The residue to notice first on this target is a histidine in a loop, right beside the start of a helix. In HPr proteins of the bacterial sugar phosphotransferase system, a histidine carries the phosphate group. A binder that settles here meets that polar ring next to a small alanine, then a greasy strip of leucines and an isoleucine, with charged residues around the edges. The question is which side chains suit which part of that surface.

The target is an HPr domain-containing protein from Bacteria: METLNVSKKVMVQNAQGLHARPADLFVKTANRYSSSIEVTKGSETVDGKSILNILTLAAEQGTELEIHAIGDDANEALAALTELFEQGFE
The binder is a 63-residue minibinder, and it starts as: SEIAKALKGGEKIIKLLAKSEALQEKFEKKLDKKVYDLVDQDLFSLENVEKAIDKVIKELKNQ

A model of the two together, with the target as the first chain:
Amino acid sequence: METLNVSKKVMVQNAQGLHARPADLFVKTANRYSSSIEVTKGSETVDGKSILNILTLAAEQGTELEIHAIGDDANEALAALTELFEQGFE
Amino acid sequence: SEIAKALKGGEKIIKLLAKSEALQEKFEKKLDKKVYDLVDQDLFSLENVEKAIDKVIKELKNQ
Repeated sequence: METLNVSKKVMVQNAQGLHARPADLFVKTANRYSSSIEVTKGSETVDGKSILNILTLAAEQGTELEIHAIGDDANEALAALTELFEQGFE
Repeated sequence: SEIAKALKGGEKIIKLLAKSEALQEKFEKKLDKKVYDLVDQDLFSLENVEKAIDKVIKELKNQ
């Protein structure tokens, strides 16, 4: 069985950034998948399934992030998380 | 933001006070849970985050 390792760059478009409700939505979405999720801002990489980690990343509007997914459902996880950014967490 | 700075500060204090990696992970998870609950309950504010950090640090100091 092949474990997938995929990543994609996203842009924080919403005014509030990855704060409070967007962070909650991201973490809840990530937790629906078995794949490990990591989020990278510059040289800082955090666990995408930890709201504490996501909040401390302090990703503001205009920030470029990279989402890394590793696991059997990695493509599905990456697609779902990317869509959140494309929709501005609405 | 001020909340993000407070949370980073709390993580630093947990790292400094925890006598082992296992204890550090335990108390980081406790803080994660409290923050998750604050956001989920619509109680996410600087005041409540600071209170959550203080409680976790106090509990860790009693280890």

Everything said here about structure or binding comes from computer prediction, not from experiment.

The histidine is His19, and its neighbor is Ala20. The greasy strip is Ile51, Leu52 and Leu55 on a target helix, with Thr56 further along. Arg21, Asp24 and Lys28 lie on another helix, Ser50 and Ala58 in loops, and Glu44 on a strand.

The starting binder uses two helices and the loop after them. On helix 1, Leu7 sits against Leu52 and Leu55, Lys8 against Thr56, and Glu11 against Leu52. On helix 2, Leu31 covers Leu52, Asp32 hydrogen-bonds to Ser50 and to the backbone of Ile51 and Leu52, and Val35, Tyr36 and Val39 all touch Ile51. Asp40 pairs with Lys28 but sits close to Asp24, which has the same charge. In the loop, Asp42 forms a salt bridge with Arg21, and Phe44 covers His19, Ala20 and Leu55. Each round below tries its replacements on the current lead, which at first is this starting design.

Round one combines L43K and F44L, both in the binder's loop. The pair is predicted to be strongly deleterious, so the current lead stays. Leu43 has no lasting contact with the target beforehand, while Phe44 covers His19, Ala20 and Leu55. With both replacements the model no longer settles on a trustworthy placement, so new contacts can't be read. Leu44 is still greasy, so the charge brought in by Lys43 may be the heavier burden, but this round can't separate them.

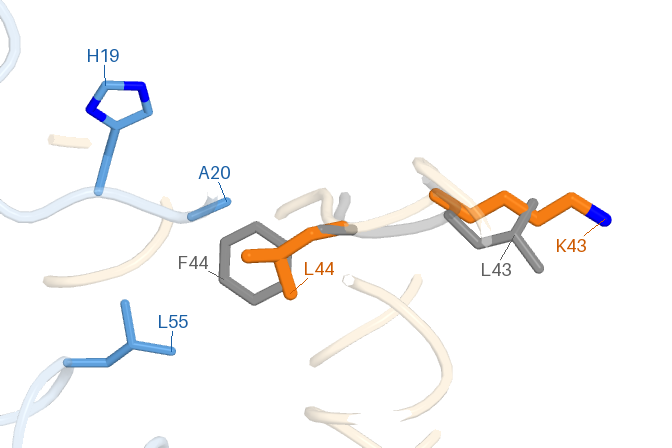
Close-up of F44L and L43K near target residues His19, Ala20 and Leu55, with the old side chains in gray, the new ones in orange and the target in blue. The close-ups each come from a single predicted structure, whose polar contacts are dashed; the text counts only contacts that most of the models share.

Round two combines I3Y on helix 1 with F44M in the loop. The calculation calls it neutral, about level with the current lead, which stays in place. Ile3 makes no steady contact before, and Tyr3 now hydrogen-bonds to the backbone of the target's Ala20. Met44 keeps Ala20 but gives up His19 and Leu55, and Val39 loses Ile51. A plausible reading is that the new polar contact roughly pays for the lost greasy ones.

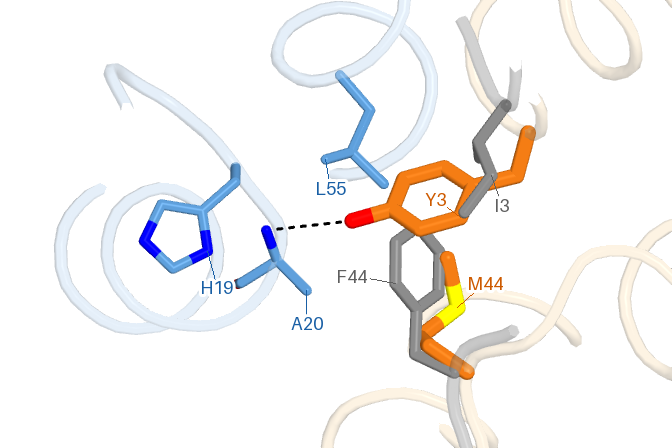
Close-up of F44M and I3Y near target residues His19, Ala20 and Leu55.

Round three joins S1E, at the binder's first residue, to D32V on helix 2. A large predicted loss follows, and neither replacement is kept. Ser1 only grazes His19, but Asp32 is busy, bonding to Ser50 and to the backbone of Ile51 and Leu52. Valine has no polar group in its side chain to make those bonds, which probably matters here, although S1E changes at the same time and the predicted pose is too uncertain to interpret.

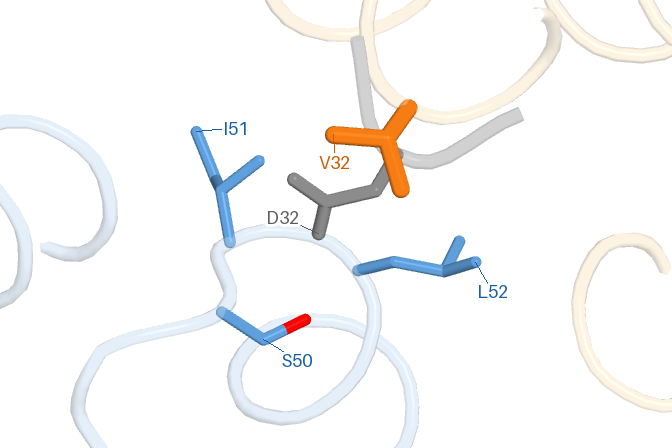
Close-up of D32V near target residues Ser50, Ile51 and Leu52.

Round four tries E11Y on helix 1 together with F44G in the loop. The calculation strongly disfavors the pair, and the current lead is unchanged. Glu11 lies against Leu52, and Phe44 covers His19, Ala20 and Leu55. Glycine has no side chain to cover anything, so an emptied position 44 is a likely part of the trouble. What Tyr11 does remains unclear, since no reliable pose comes out.

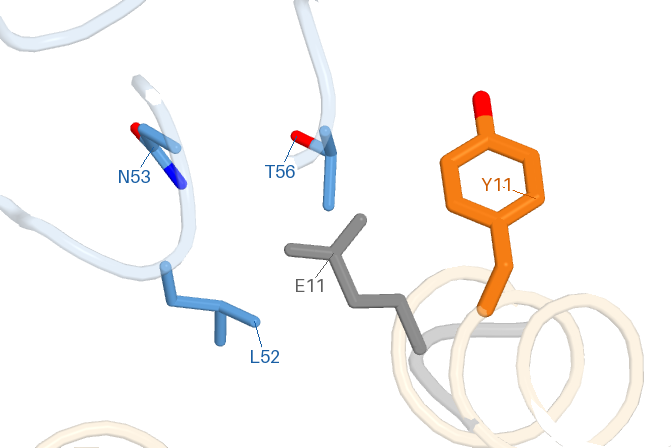
Close-up of E11Y, laid onto the earlier design's pose, near target residues Leu52, Asn53 and Thr56.

Round five pairs K8R on helix 1 with F44L in the loop. This is a predicted gain, and both replacements carry forward into a new current lead. Lys8 only touches Thr56, whereas Arg8 keeps that contact, hydrogen-bonds to the Thr56 backbone and forms a salt bridge with Glu44. Leu44 holds Ala20 and Leu55 but lets go of His19, and Leu7 now reaches Thr56 as well. The positive charge of Arg8 opposite Glu44 is a reasonable source of the gain, though the two changes aren't separated. Since F44L is acceptable here, L43K becomes the stronger suspect for round one.

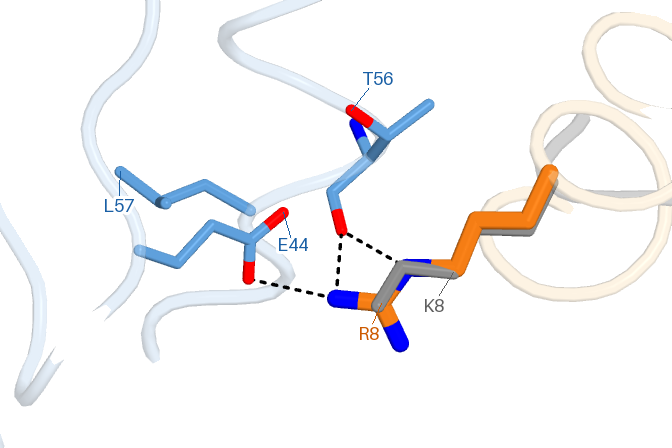
Close-up of K8R near target residues Glu44, Thr56 and Leu57.

Round six sets R8M on helix 1 beside D32E on helix 2. The prediction is a large loss, so Arg8 and Asp32 stay. Met8 still rests on Thr56 but has neither the salt bridge with Glu44 nor the bond to the Thr56 backbone. Glu32 keeps its bonds to Ser50 and the Ile51 backbone but drops the one to Leu52. Ala4 gains Thr56, and Val35 loses Ile51. An uncharged side chain can't answer Glu44, which may explain part of the drop.

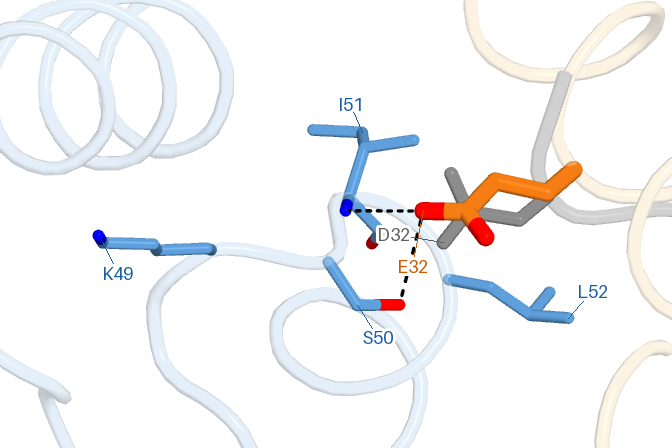
Close-up of D32E near target residues Lys49, Ser50, Ile51 and Leu52.

Round seven makes two greasy-for-greasy swaps on helix 2, L31F and V39I. Together they are predicted to be strongly deleterious, and the current lead holds. On paper the direct contacts look fine: Phe31 still covers Leu52, and Ile39 keeps Ala20 and Asp24 while adding Ile51. Ala4 and Val35 even pick up Thr56 and Leu52. The cost shows up next door, where Asp32 loses its hydrogen bonds to Ser50 and to the backbone of Ile51 and Leu52. Perhaps the bulkier side chains disturb that network.

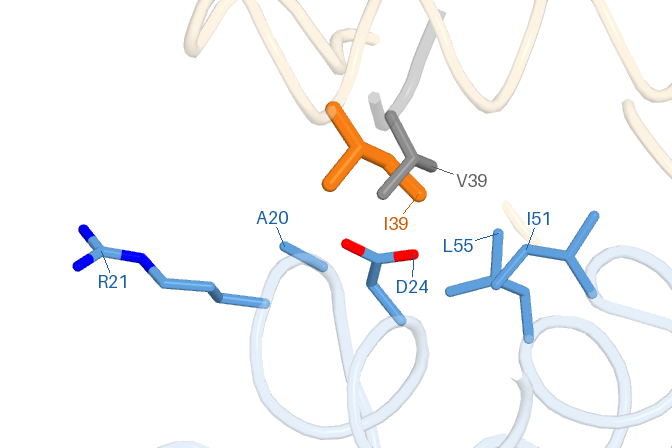
Close-up of V39I near target residues Ala20, Arg21, Asp24, Ile51 and Leu55.

Round eight puts A4I on helix 1 alongside L31F on helix 2. The calculation disfavors the combination by a wide margin, and nothing is carried forward. Ala4 lightly grazes Leu55, Thr56 and Ala58, while Leu31 covers Leu52. No dependable pose emerges, so the contacts don't explain the result. Isoleucine is much larger than alanine and may crowd that edge, but L31F is also present in the previous poor result.

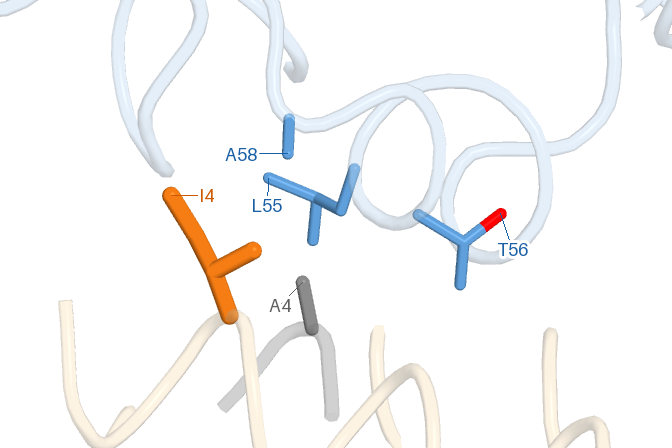
Close-up of A4I near target residues Leu55, Thr56 and Ala58.

Round nine shortens two greasy side chains, with L7A on helix 1 and L44V in the loop. It brings a large predicted loss, so both leucines stay. Leu7 spans Leu52, Leu55 and Thr56, but Ala7 reaches only Leu52. Leu44 covers Ala20 and Leu55, and Val44 merely brushes Ala20. Glu11 gains a hydrogen bond to Asn53, evidently not enough to compensate. Less greasy surface against Leu55 is the simplest explanation.

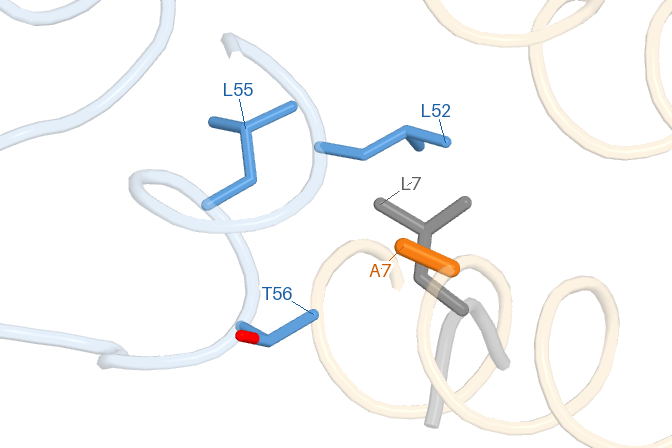
Close-up of L7A near target residues Leu52, Leu55 and Thr56.

Round ten tests E11I on helix 1 with V35T on helix 2. The pair is predicted to be strongly deleterious, and the current lead stays. Glu11 rests against Leu52, and Val35 against Ile51. Threonine is close to valine in size but more polar, a poorer match for Ile51. Whether that or Ile11 is responsible can't be told, because the predicted placement isn't reliable.

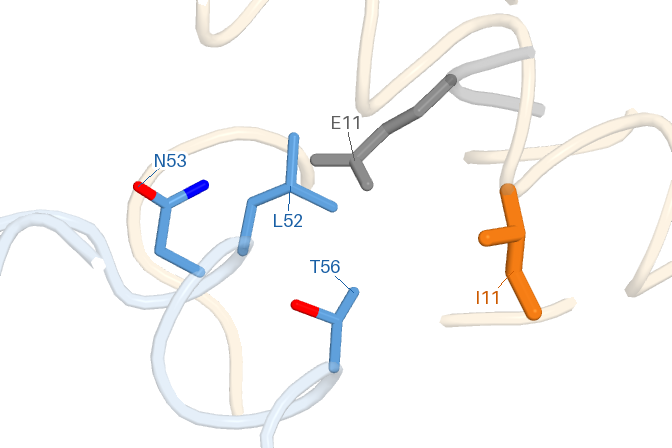
Close-up of E11I, laid onto the earlier design's pose, near target residues Leu52, Asn53 and Thr56.

Round eleven changes two helix 2 contacts at once, L31I and V35A. The result is far below the current lead in the calculation, a large predicted loss, and neither is adopted. Leu31 is the cover over Leu52 and Val35 the one over Ile51. Alanine offers less greasy surface to Ile51, which may contribute. Ile31 is as greasy as leucine, so its part is harder to judge, and the model gives no firm pose to help.

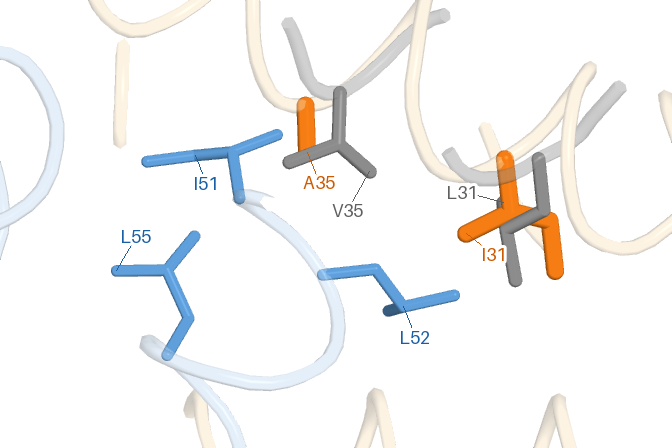
Close-up of V35A and L31I near target residues Ile51, Leu52 and Leu55.

Round twelve brings in R8V on helix 1 and V35W on helix 2. Again the calculation strongly disfavors the change, and Arg8 and Val35 remain. Arg8 holds Glu44 by charge and Thr56 by both packing and a backbone bond, and Val35 sits against Ile51. Val8 can't form the salt bridge, and Trp35 is far bulkier than the side chain it replaces. Either could hurt, but without a trustworthy pose the blame stays shared.

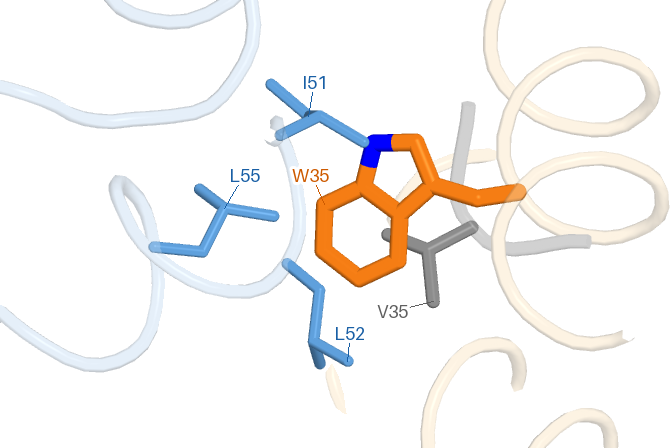
Close-up of V35W, laid onto the earlier design's pose, near target residues Ile51, Leu52 and Leu55.

Round thirteen makes two replacements on helix 2, E28I and D40Q. They are predicted to be beneficial, and both join the current lead. Residue 28 only skims Leu52, as glutamate or as isoleucine. At position 40, aspartate pairs with Lys28 but sits near the like-charged Asp24, while Gln40 hydrogen-bonds to both. The gain comes even though Arg8 loses its salt bridge with Glu44 and Asp32 its bond to the Ile51 backbone. Removing the repulsion with Asp24 is a likely reason, with any share from Ile28 unresolved.

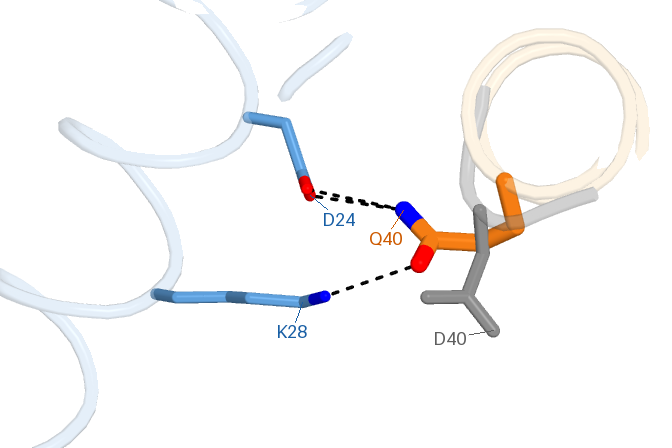
Close-up of D40Q near target residues Asp24 and Lys28.

Round fourteen combines L7F and R8M, neighbors on helix 1. The outcome is a large predicted loss, and the current lead keeps Leu7 and Arg8. Leu7 covers Leu52, Leu55 and Thr56, and Arg8 now touches Thr56 and bonds to its backbone. Methionine has no charge and can't donate a side-chain hydrogen bond, while phenylalanine brings a bulky ring into a spot that leucine fills. The pose is too uncertain to say which matters more.

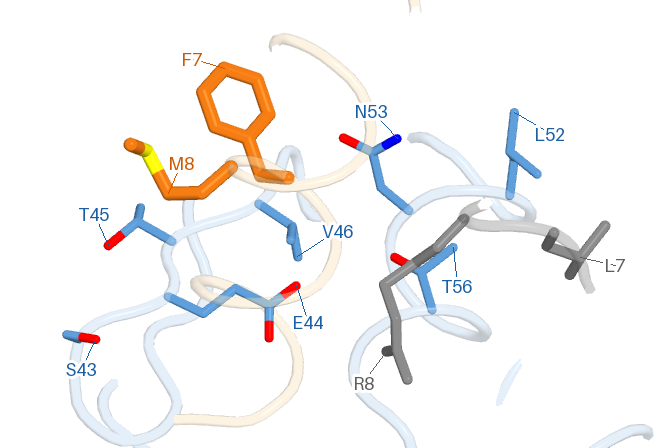
Close-up of L7F and R8M, laid onto the earlier design's pose, near target residues Ser43, Glu44, Thr45, Val46, Leu52, Asn53 and Thr56.

Round fifteen exchanges A4Q on helix 1 and Q40K on helix 2. Taken together they are predicted to be strongly deleterious, so Ala4 and Gln40 stay. Gln4 rests on Ala58, where Ala4 lightly grazes Leu55, Thr56 and Ala58. Lys40 loses the hydrogen bonds to Asp24 and Lys28 and finds no lasting partner. Asp32 does regain Ser50 and the Ile51 backbone. A positive charge facing Lys28 is a plausible problem, though A4Q may add its own.

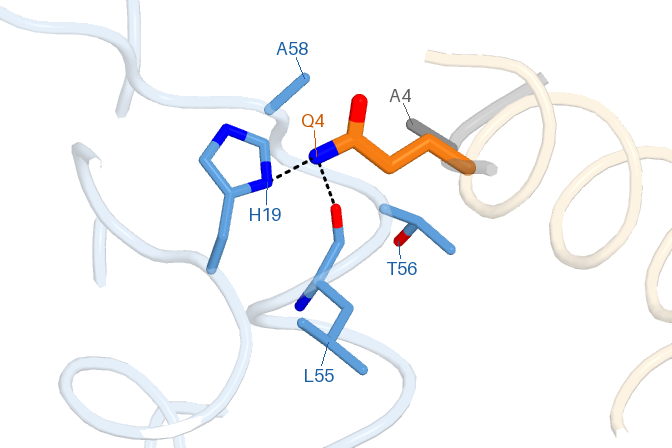
Close-up of A4Q near target residues His19, Leu55, Thr56 and Ala58.

Round sixteen places R8K and E11I together on helix 1. The calculation favors the pair, a further predicted gain, and both go into the current lead. Position 8 thus returns to the lysine it starts with. Lys8 forms a salt bridge with Glu44 and stays on Thr56, though it gives up the bond to the Thr56 backbone. Ile11 covers Leu52 just as Glu11 does, but with a greasy side chain instead of a charged one, which probably suits that leucine better. The round doesn't show how the gain divides. It does show that Ile11 is workable, which shifts suspicion for round ten toward V35T.

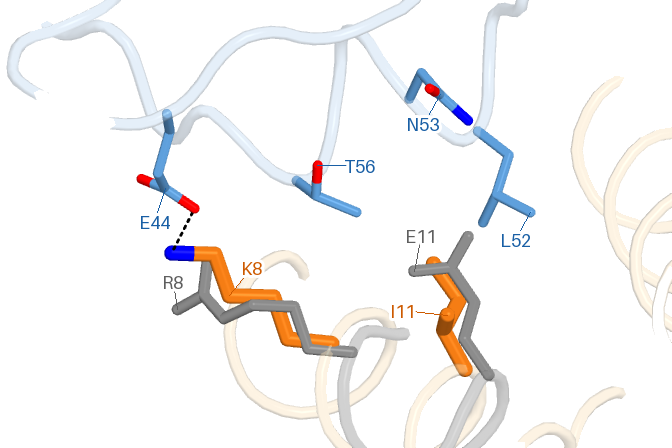
Close-up of R8K and E11I near target residues Glu44, Leu52, Asn53 and Thr56.

Round seventeen tries L31K and Y36F on helix 2. A large predicted loss results, and the current lead is untouched. Leu31 covers Leu52 and Tyr36 rests on Ile51. Lysine puts a charge where the target offers a greasy leucine, a likely mismatch. Y36F only removes a hydroxyl, but its effect can't be isolated, and no reliable pose is available.

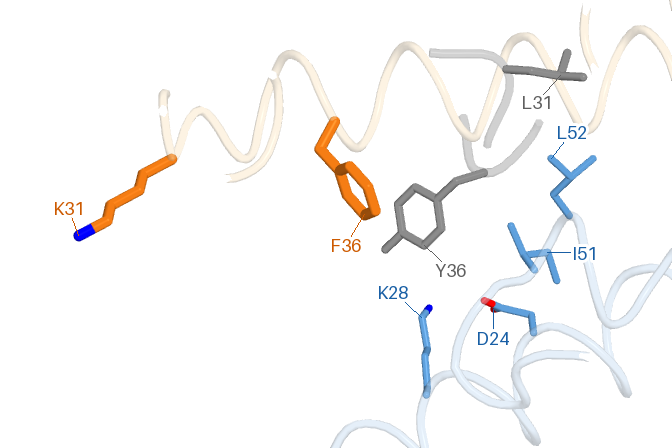
Close-up of Y36F and L31K, laid onto the earlier design's pose, near target residues Asp24, Lys28, Ile51 and Leu52.

Round eighteen keeps to helix 2 with Y36F and V39A. It is predicted to be strongly deleterious, so Tyr36 and Val39 stay. Phe36 still covers Ile51. Ala39 still touches Asp24, but the backbone hydrogen bond from position 39 to Arg21 disappears. Elsewhere, Ala4 loses Thr56, Lys8 its salt bridge with Glu44, and Gln40 its bond to Asp24. The smaller alanine may loosen the fit, but the contacts don't settle which replacement starts this.

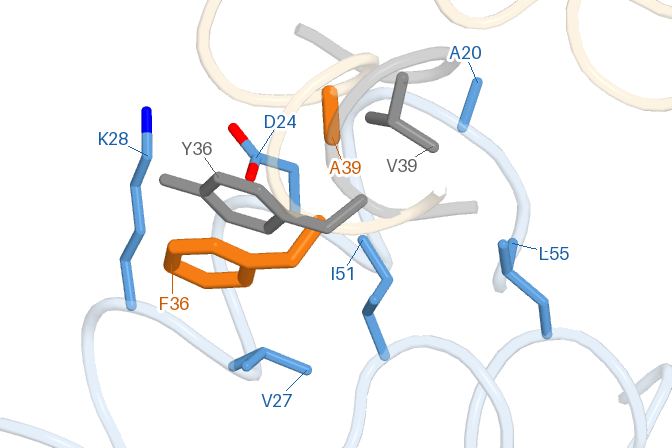
Close-up of V39A and Y36F near target residues Ala20, Asp24, Val27, Lys28, Ile51 and Leu55.

The best design overall is therefore the lead from round sixteen. It differs from the start by E11I, E28I, D40Q and F44L, and it is predicted to be far better than the starting binder, with a confident modelled interface.

The final binder is: SEIAKALKGGIKIIKLLAKSEALQEKFIKKLDKKVYDLVQQDLLSLENVEKAIDKVIKELKNQ

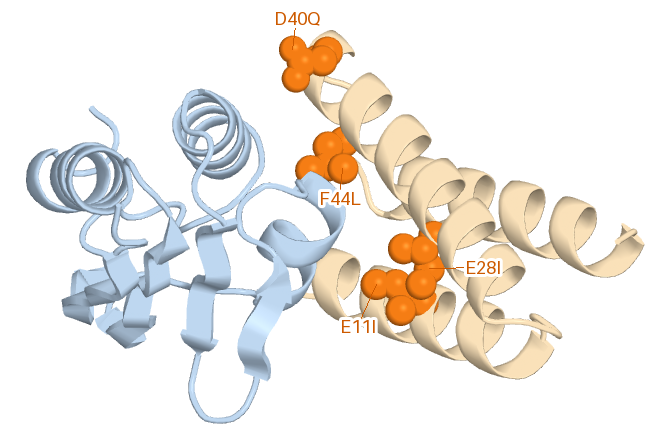
The whole final complex, with the target in pale blue, the binder in pale orange and the side chains that differ from the start shown as orange spheres.

So what does this target want from a binder? The predictions favor a greasy center with well-placed polar contacts around it. Leu7, Ile11 and Leu31 cover Leu52, and Leu7 also reaches Leu55. Position 7 seems to want leucine itself, since the rounds with alanine and phenylalanine both fare badly. The same holds at 31 for phenylalanine, isoleucine and lysine, though every one of those tests has a partner change. Position 11 accepts isoleucine in a winning pair, while tyrosine appears only in a losing one.

Val35 and Tyr36 sit on Ile51. Threonine, alanine and tryptophan at 35 all belong to losing pairs, as does phenylalanine at 36, so keeping the original residues is the safer choice. Val39 touches Asp24 and bonds to Arg21 through its own backbone, and neither a larger isoleucine nor a smaller alanine helps in the pairs tried. At 44, a medium-sized greasy side chain over Ala20 and Leu55 works: leucine is in a winning pair, methionine in a neutral one, and glycine and valine in losing ones.

Around the rim, the predictions favor a positive charge at 8, facing Glu44 and resting on Thr56. Arginine and lysine both appear in winning pairs, methionine and valine only in losing ones. Asp32 is best left alone for its bond to Ser50, as even glutamate comes with a large loss. Position 40 favors a neutral, hydrogen-bonding glutamine between Asp24 and Lys28 over a charge of either sign, and Asp42 keeps its salt bridge with Arg21. Ala4, near Thr56 and Ala58, is better left small on present evidence.

What to avoid, then, is charge over the leucines, lost greasy cover near Leu55, and changes that cost Asp32 its hydrogen bonds. Because replacements always come in pairs here, testing them singly is the natural next step, especially at 31, 35 and 36.